Designing a minibinder against the putative N-acetyltransferase YjcF

The target is the putative N-acetyltransferase YjcF from the Terrabacteria group, possibly a single domain of it.

Target sequence: MKVVVAVNKKEIIDNFLVRGKVFVIGQEIDYEIEFDGLDNDCTLFTAYIDEIPVGAARLYKNKVGRVATLVKYRKQGVASELMSFIEEHAKEIGLTELILNAQLYVKDFYEHLGYIPVGDIFQEAEIDHIKMKKEL

Starting binder: NKVVFAEALLDALLELFLEKGLIKEATKDIVDFMVEAVVERKGPDNFSDEEIEKLKKEFRKKYGLN

Modelled complex:
């Protein structure tokens, strides 16, 4: 498995395809909500298995978001590898903390990675979320 | 680079919508609509008319349109 910062056009297209498949098609999220105009101000991360794009995430300042794994490739450590890569990148650029809004059903996954819940459950795109943070 | 990101998003969305049958074919009207939808995203940097027309020409050409 290989995770990269998406810097060329192909890697960026791959990031958007994974997110489109998971969120727009799979979760029926409006494409205007998923692709909110912030991506060119983000660092984008794309994960590959055998040169197939299987995972995506983005970092806006210190906020991790849009973490996605194709359904076919779940339970192979893709999301864990994405988060590990992002945390190392964040340390390299001088961040001391990461925050994220986790869909509630994956809260335990982020807790095992050392994230701590902050505040109350809220809805975004009609899905329950909880804000979480981790000191780096 | 807002243009590179707009191109990447257009490529991804058109490919995805065609693959999943959400559109039957990439017509000129659909390409032009998608270009305008992608560039209408909020932000401090609006696309110029020249940039929008370049994107439309690029994607029309990609799909064999005028």
């Amino acid at each position: 498995m290989k995770v990269v910062v998406a810097v060329n056009k192909k890697e960026i297209i791959d990031n958007f395809l994974v997110r489109g498949k998971v969120f727009v098609i799979g979760q029926e999220i409006d494409y205007e909500i998923e692709f909110d105009g912030l991506d060119n101000d983000c660092t984008l991360f794309t994960a590959y298995i055998d040169e197939i794009p299987v995972g995506a995430a983005r970092l806006y300042k210190n906020k991790v978001g849009r973490v996605a794994t194709l359904v076919k490739y779940r339970k192979q450590g893709v999301a864990s590898e994405l988060m590990s890569f992002i945390e190392e990148h964040a340390k390299e650029i001088g961040l001391t903390e990461l925050i994220l809004n986790a869909q509630l059903y994956v809260k335990d996954f982020y807790e095992h990675l050392g994230y701590i819940p902050v505040g109350d459950i809220f809805q975004e795109a009609e899905i329950d979320h909880i804000k979480m943070k981790k000191e780096l | 680079n807002k243009v590179v990101f707009a191109e990447a998003l257009l490529d991804a969305l058109l490919e995805l919508f065609l693959e999943k049958g959400l559109i039957k074919e990439a017509t000129k009207d659909i390409v032009d609509f998608m270009v305008e939808a992608v560039v209408e995203r909020k932000g401090p940097d609006n696309f110029s008319d020249e940039e929008i027309e370049k994107l439309k020409k690029e994607f029309r050409k990609k799909y064999g349109l005028n």

All structures and binding outcomes described here come from computation, not measurement.

1. With the starting binder as the template, the best design so far, what does E7→L + A8→T + E15→L do in helix 1? Prediction: a large loss, so the template stays. In the template, E7 forms a salt bridge with target K9, A8 nestles against target I12, I13 and F16, and E15 lies against target L17. The variant has no reliable pose. Removing the charge pair or crowding the alanine's site could be responsible, but the swaps cannot be separated.

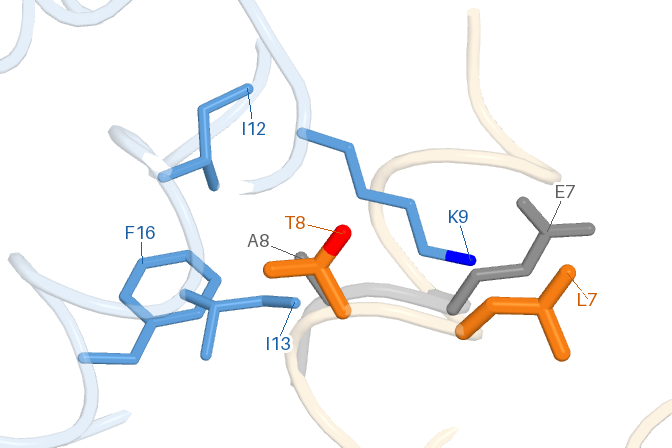
A8→T and E7→L laid onto the earlier pose near target K9, I12, I13 and F16, with old side chains gray, new ones orange and target residues blue. Each close-up shows one of several predicted models, with close polar atoms joined by dashes; some don't hold up in repeat predictions, and the text doesn't count them.

2. What about L16→F alone, further along helix 1? Prediction: the modelled interaction gets much weaker, and the swap is dropped. Binder L16 rests on G20 and I25 of the target. Glycine leaves a shallow patch on a helix that a leucine can cover. The larger, rigid ring probably fits it poorly, though no dependable pose emerges to show how.

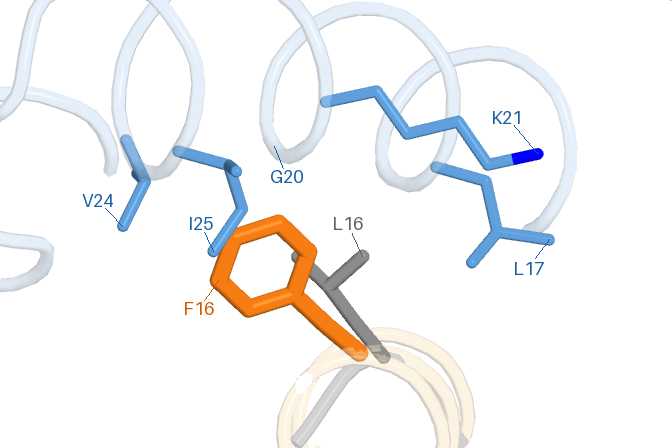
L16→F laid onto the earlier pose, with target L17, G20, K21, V24 and I25.

3. How does helix 1 respond to A8→V + L9→Y + F17→Y? Prediction: the set is expected to hurt badly and is set aside. Besides A8's nonpolar contacts, the template has L9 against target F16 and F35, and F17 against target Y31. The variant cannot be placed with confidence. Every swap adds bulk and two add hydroxyls, which a close-fitting hydrophobic surface may not accommodate.

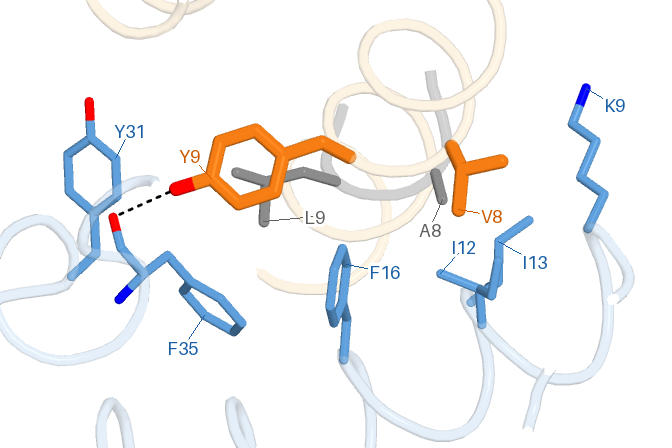
A8→V and L9→Y with target K9, I12, I13, F16, Y31 and F35.

4. What happens with K2→F at the start of helix 1? Prediction: affinity is predicted to be far lower, so K2 stays. This lysine only grazes target N40, yet the phenylalanine variant has no trustworthy pose. So small a contact does not explain so large a loss.

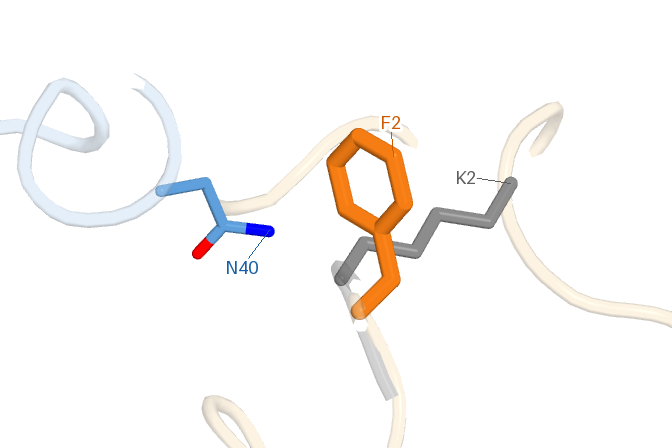
K2→F beside target N40.

5. How does F5→Y + F33→R + K57→E, one swap in each helix, compare? Prediction: a gain, and this variant becomes the template. Y5 lies against target I12, D39, N40 and L44 just as F5 did, and its hydroxyl may suit that partly polar site. Binder positions 33 and 57 make no lasting target contact before or after, while binder R41 loses its packing on target D36. These contacts do not reveal the source of the gain.

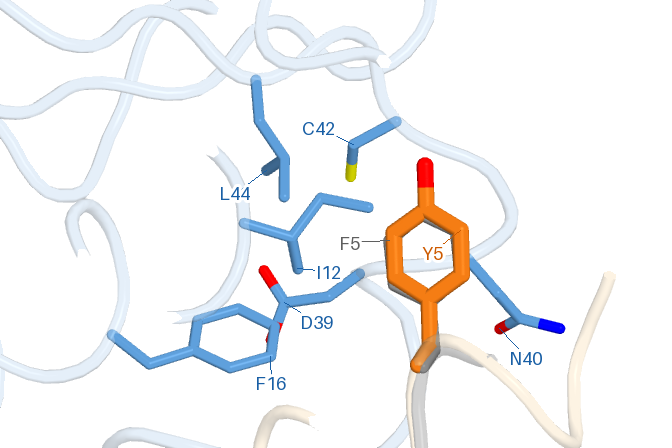
F5→Y among target I12, F16, D39, N40, C42 and L44.

6. What does V4→L do in helix 1? Prediction: it is predicted to stabilize the complex and is carried forward. Binder V4 scarcely reaches target I12, whereas L4 packs against both I12 and K9 of the target. The longer side chain probably closes a gap, and lysine's hydrocarbon stem can serve as a nonpolar partner.

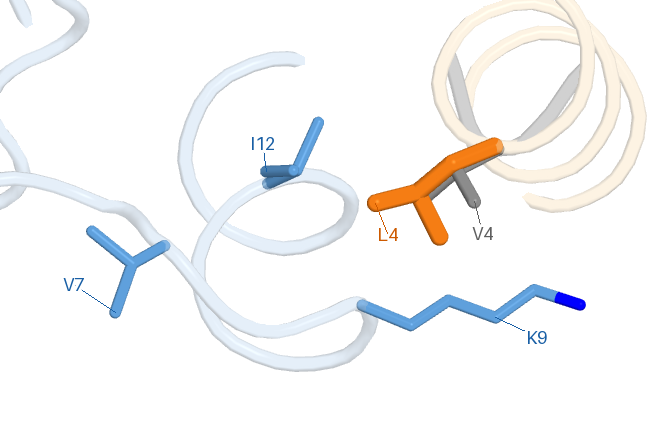
V4→L with target V7, K9 and I12.

7. And A8→L, one helical turn along? Prediction: the modelled interaction gets weaker, leaving the template as it is. L8 keeps target I12 and I13 and reaches K9, but gives up F16. Elsewhere, binder L4 loses target K9 and I12, and binder Y5 trades target L44 for F16. Binder F17 and A37 pick up target V24 and Y31, respectively. The extra bulk seems to shift the whole binder, and the new contacts apparently do not repay the lost ones.

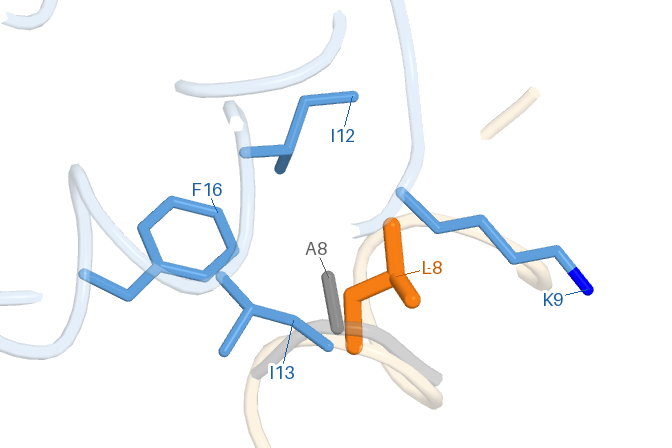
A8→L with target K9, I12, I13 and F16.

8. What comes of L13→H + K20→F in helix 1, together with K42→R in helix 2? Prediction: these swaps are predicted to destabilize the complex severely, and none is kept. In the template, L13 contacts target Y31 and F35, K20 lies along target I25, and K42 pairs with target D41. No convincing pose remains. Arginine retains the charge, so the polar histidine or the bulky phenylalanine seems a likelier cause, though neither is tested alone.

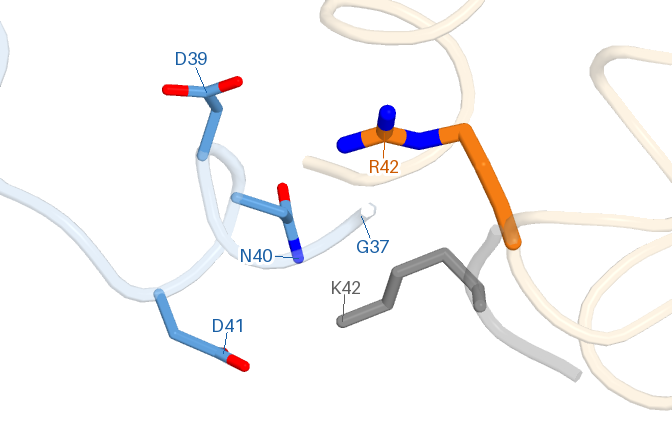
K42→R near target G37, D39, N40 and D41.

9. How does the binder fare with A37→R + K42→F in helix 2, plus E58→I in helix 3? Prediction: the combination is expected to help, and it becomes the template. Where A37 only brushed target Y31, R37 forms a salt bridge with target E32. F42 gives up the lysine's bridge to target D41 and lies against target G37 and N40. Position 58 loses a faint touch on target K9. Binder K2 now packs against target N40 and binder E7 against target K9, while binder D11 loses its bridge to K9. The new charge pair and the ring's packing are both plausible contributors.

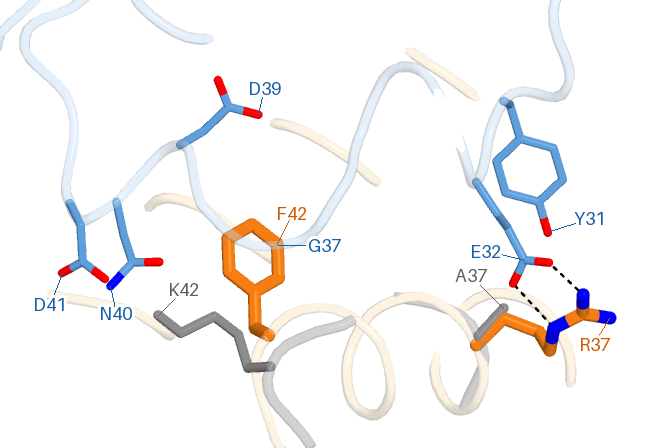
K42→F and A37→R with target Y31, E32, G37, D39, N40 and D41.

10. What follows from E7→Y + F17→H in helix 1, with R41→Y in helix 2? Prediction: affinity is predicted to fall sharply, so the template stands. Y7 still touches target K9 but cannot form a salt bridge, and H17 stays against target Y31. Binder R41 hydrogen-bonds to the backbone of target E32 and lies against E32 and D36. Y41 contacts target Y31 and E32 but lacks that bond. Packing alone may be a poor substitute for the lost polar interactions.

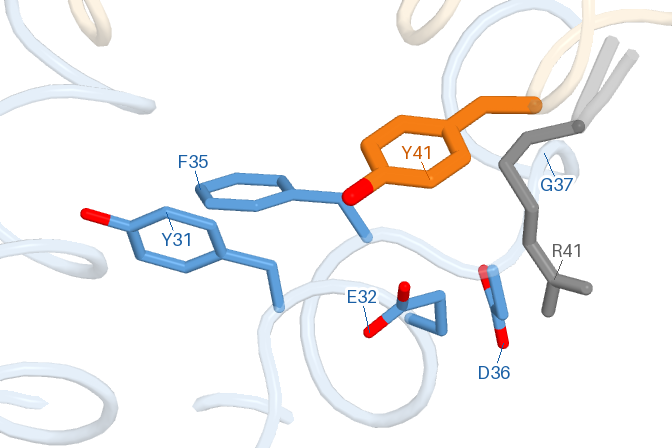
R41→Y with target Y31, E32, F35, D36 and G37.

11. What if Y5→F + R37→A + F42→K restores three starting residues? Prediction: a loss, and the reversions are discarded. F5 keeps the tyrosine's contacts and adds target F16. A37 loses the bridge to target E32, and K42 hardly reaches target G37. Binder K2 leaves target N40, although binder D11 regains its bridge to target K9. The result supports Y5, R37 and F42 as a group, without singling one out.

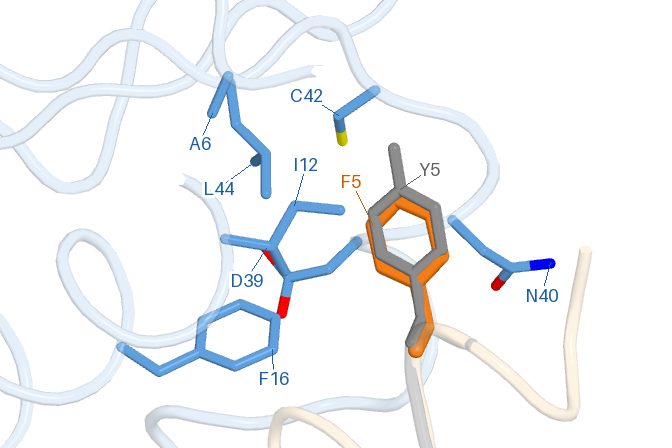
Y5→F among target A6, I12, F16, D39, N40, C42 and L44.

12. Where does D11→I + E15→Q in helix 1, with R41→E in helix 2, lead? Prediction: it is expected to hurt and is not adopted. I11 and Q15 keep their predecessors' contacts with target I13 and L17, respectively, while binder E7 stops packing against target K9. E41 loses the backbone hydrogen bond and puts a negative charge next to target E32. Repulsion at this acidic patch is the most evident explanation.

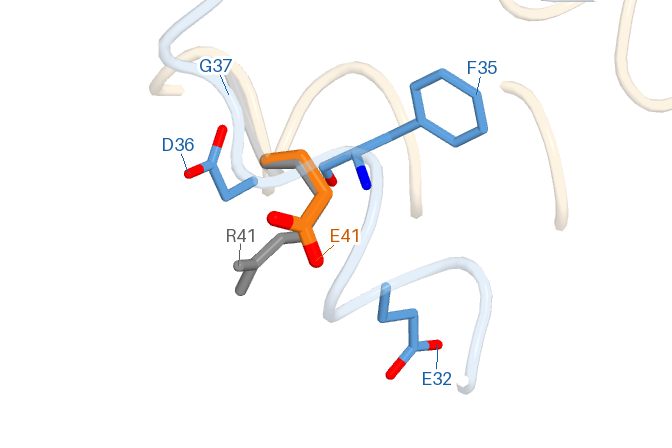
R41→E with target E32, F35, D36 and G37.

13. What is the effect of L4→R + Y5→E + K20→R, all in helix 1? Prediction: a steep drop in predicted affinity, with no change of template. The variant finds no reliable pose. R4 would put a positive charge by target K9, and E5 a negative one by target D39, each replacing a side chain that packs on target I12. These look more disruptive than the conservative swap at position 20, next to target I25.

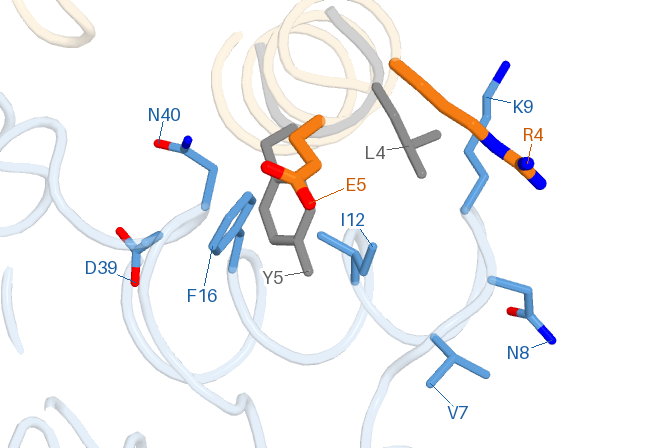
Y5→E and L4→R laid onto the earlier pose, with target V7, N8, K9, I12, F16, D39 and N40.

14. How does Y5→Q + E15→V in helix 1, plus R41→K in helix 2, turn out? Prediction: the modelled interaction gets far weaker, and the variant is dropped. V15 still meets target L17, and K41 preserves the arginine's contacts. Q5 hydrogen-bonds to the backbone of target D39 and N40 but loses the packing against target I12, D39 and L44. This suggests that hydrogen bonds cannot replace the ring's broad coverage.

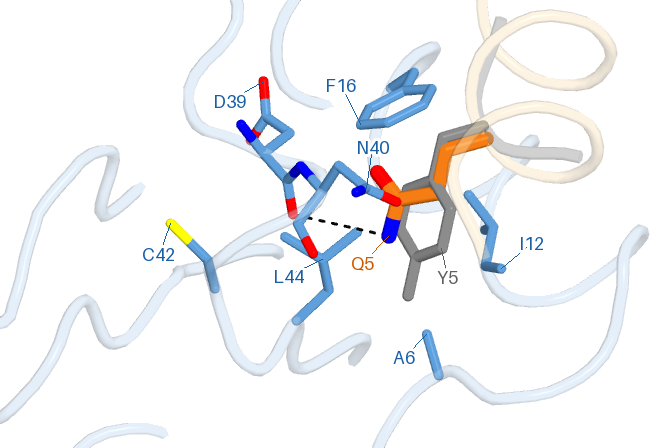
Y5→Q among target A6, I12, F16, D39, N40, C42 and L44.

15. What does helix 1 make of Y5→M + L9→W + L16→G? Prediction: a large loss, so the template is retained. There is no dependable pose to inspect. Methionine removes the ring beside target I12 and L44, tryptophan may crowd target F16 and F35, and glycine leaves target G20 and I25 uncovered while tending to loosen a helix. Any of these could contribute.

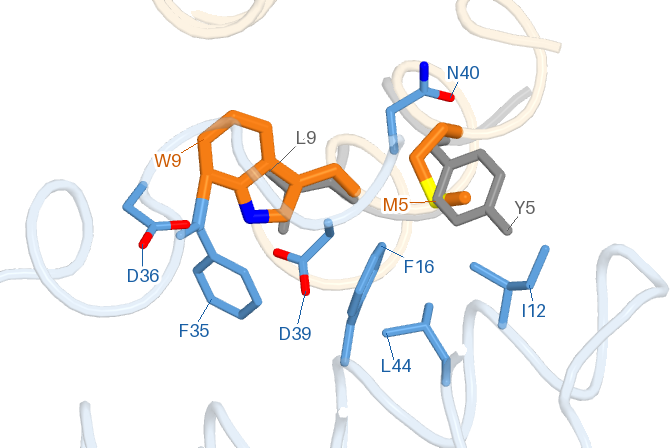
Y5→M and L9→W with target I12, F16, F35, D36, D39, N40 and L44.

16. How about L4→V in helix 1 with R41→K + F42→K in helix 2? Prediction: the set is predicted to destabilize the complex and is left behind. V4 no longer holds target K9 or I12, consistent with variant 6. K41 has no steady contact here, unlike in variant 14, and binder K2 loses target N40. K42 contacts target G37, hydrogen-bonds to its backbone and forms a salt bridge with target D41, but this apparently does not offset the losses.

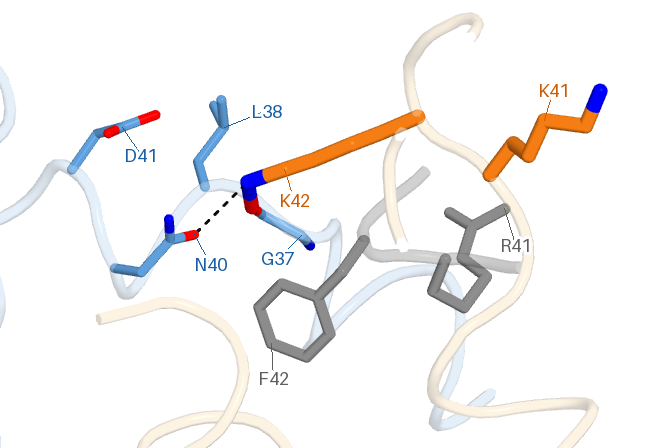
R41→K and F42→K, with the old binder laid onto the new pose, near target G37, L38, N40 and D41.

17. What does Y5→W do on its own in helix 1? Prediction: affinity is predicted to be lower, and tyrosine stays. W5 retains target I12, D39, N40 and L44 and adds F16. However, binder L4 loses target I12, and binder A8 loses target I13. The larger ring may gain its contact by displacing its neighbours.

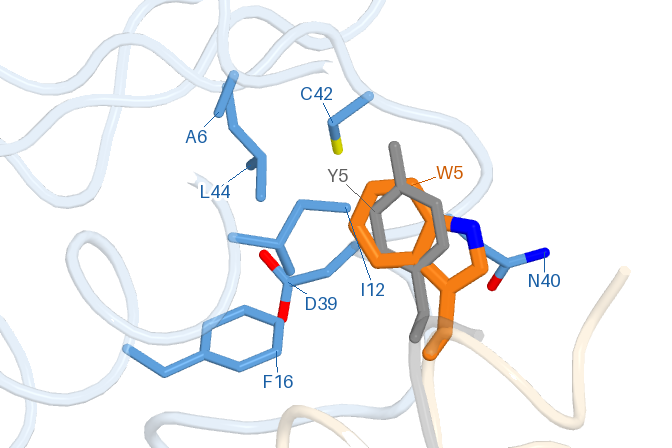
Y5→W among target A6, I12, F16, D39, N40, C42 and L44.

The best design overall is variant 9, carrying V4→L + F5→Y + F33→R + A37→R + K42→F + K57→E + E58→I. Its modelled interface is confident, and its predicted binding is far stronger than that of the starting binder.

Final binder: NKVLYAEALLDALLELFLEKGLIKEATKDIVDRMVERVVERFGPDNFSDEEIEKLKEIFRKKYGLN

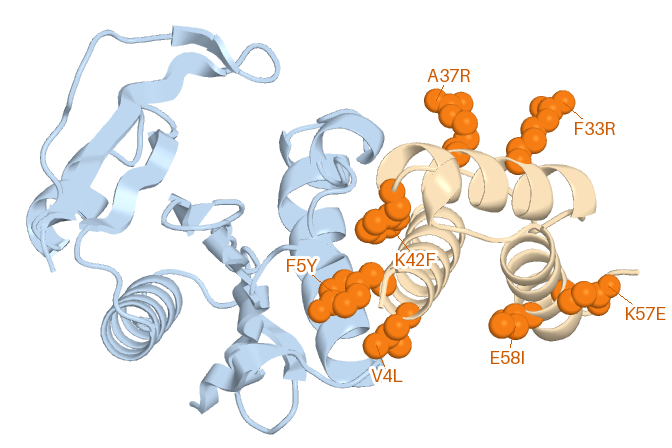
The whole final complex, with the target pale blue, the binder pale orange and side chains that differ from the start as orange spheres.

The predictions favor a closely fitted, mostly nonpolar face on binder helix 1. Leucine at position 4 reaches target K9 and I12, and a tyrosine-sized ring at 5 spans target I12, D39, N40 and L44. A small alanine at 8 suits target I12, I13 and F16, and leucine at 16 covers target G20 and I25. Binder L9, A12, L13 and F17 complete this face against target F16, L17, Y31 and F35, though none is tested alone.

Around that face, the favored design pairs binder E7 with target K9 and binder R37 with target E32. Binder R41 bonds to the backbone of E32, and binder F42 lies over target G37 and N40. The evidence for these four comes only from combined swaps.

The clearest things to avoid are phenylalanine at binder position 2 or 16, tryptophan at 5 and leucine at 8, each predicted to hurt by itself. Combined swaps also argue against a nonaromatic residue at 5 and against an acid at 41, next to target E32. In these models, an added contact can be a poor trade when it costs the neighbouring residues theirs.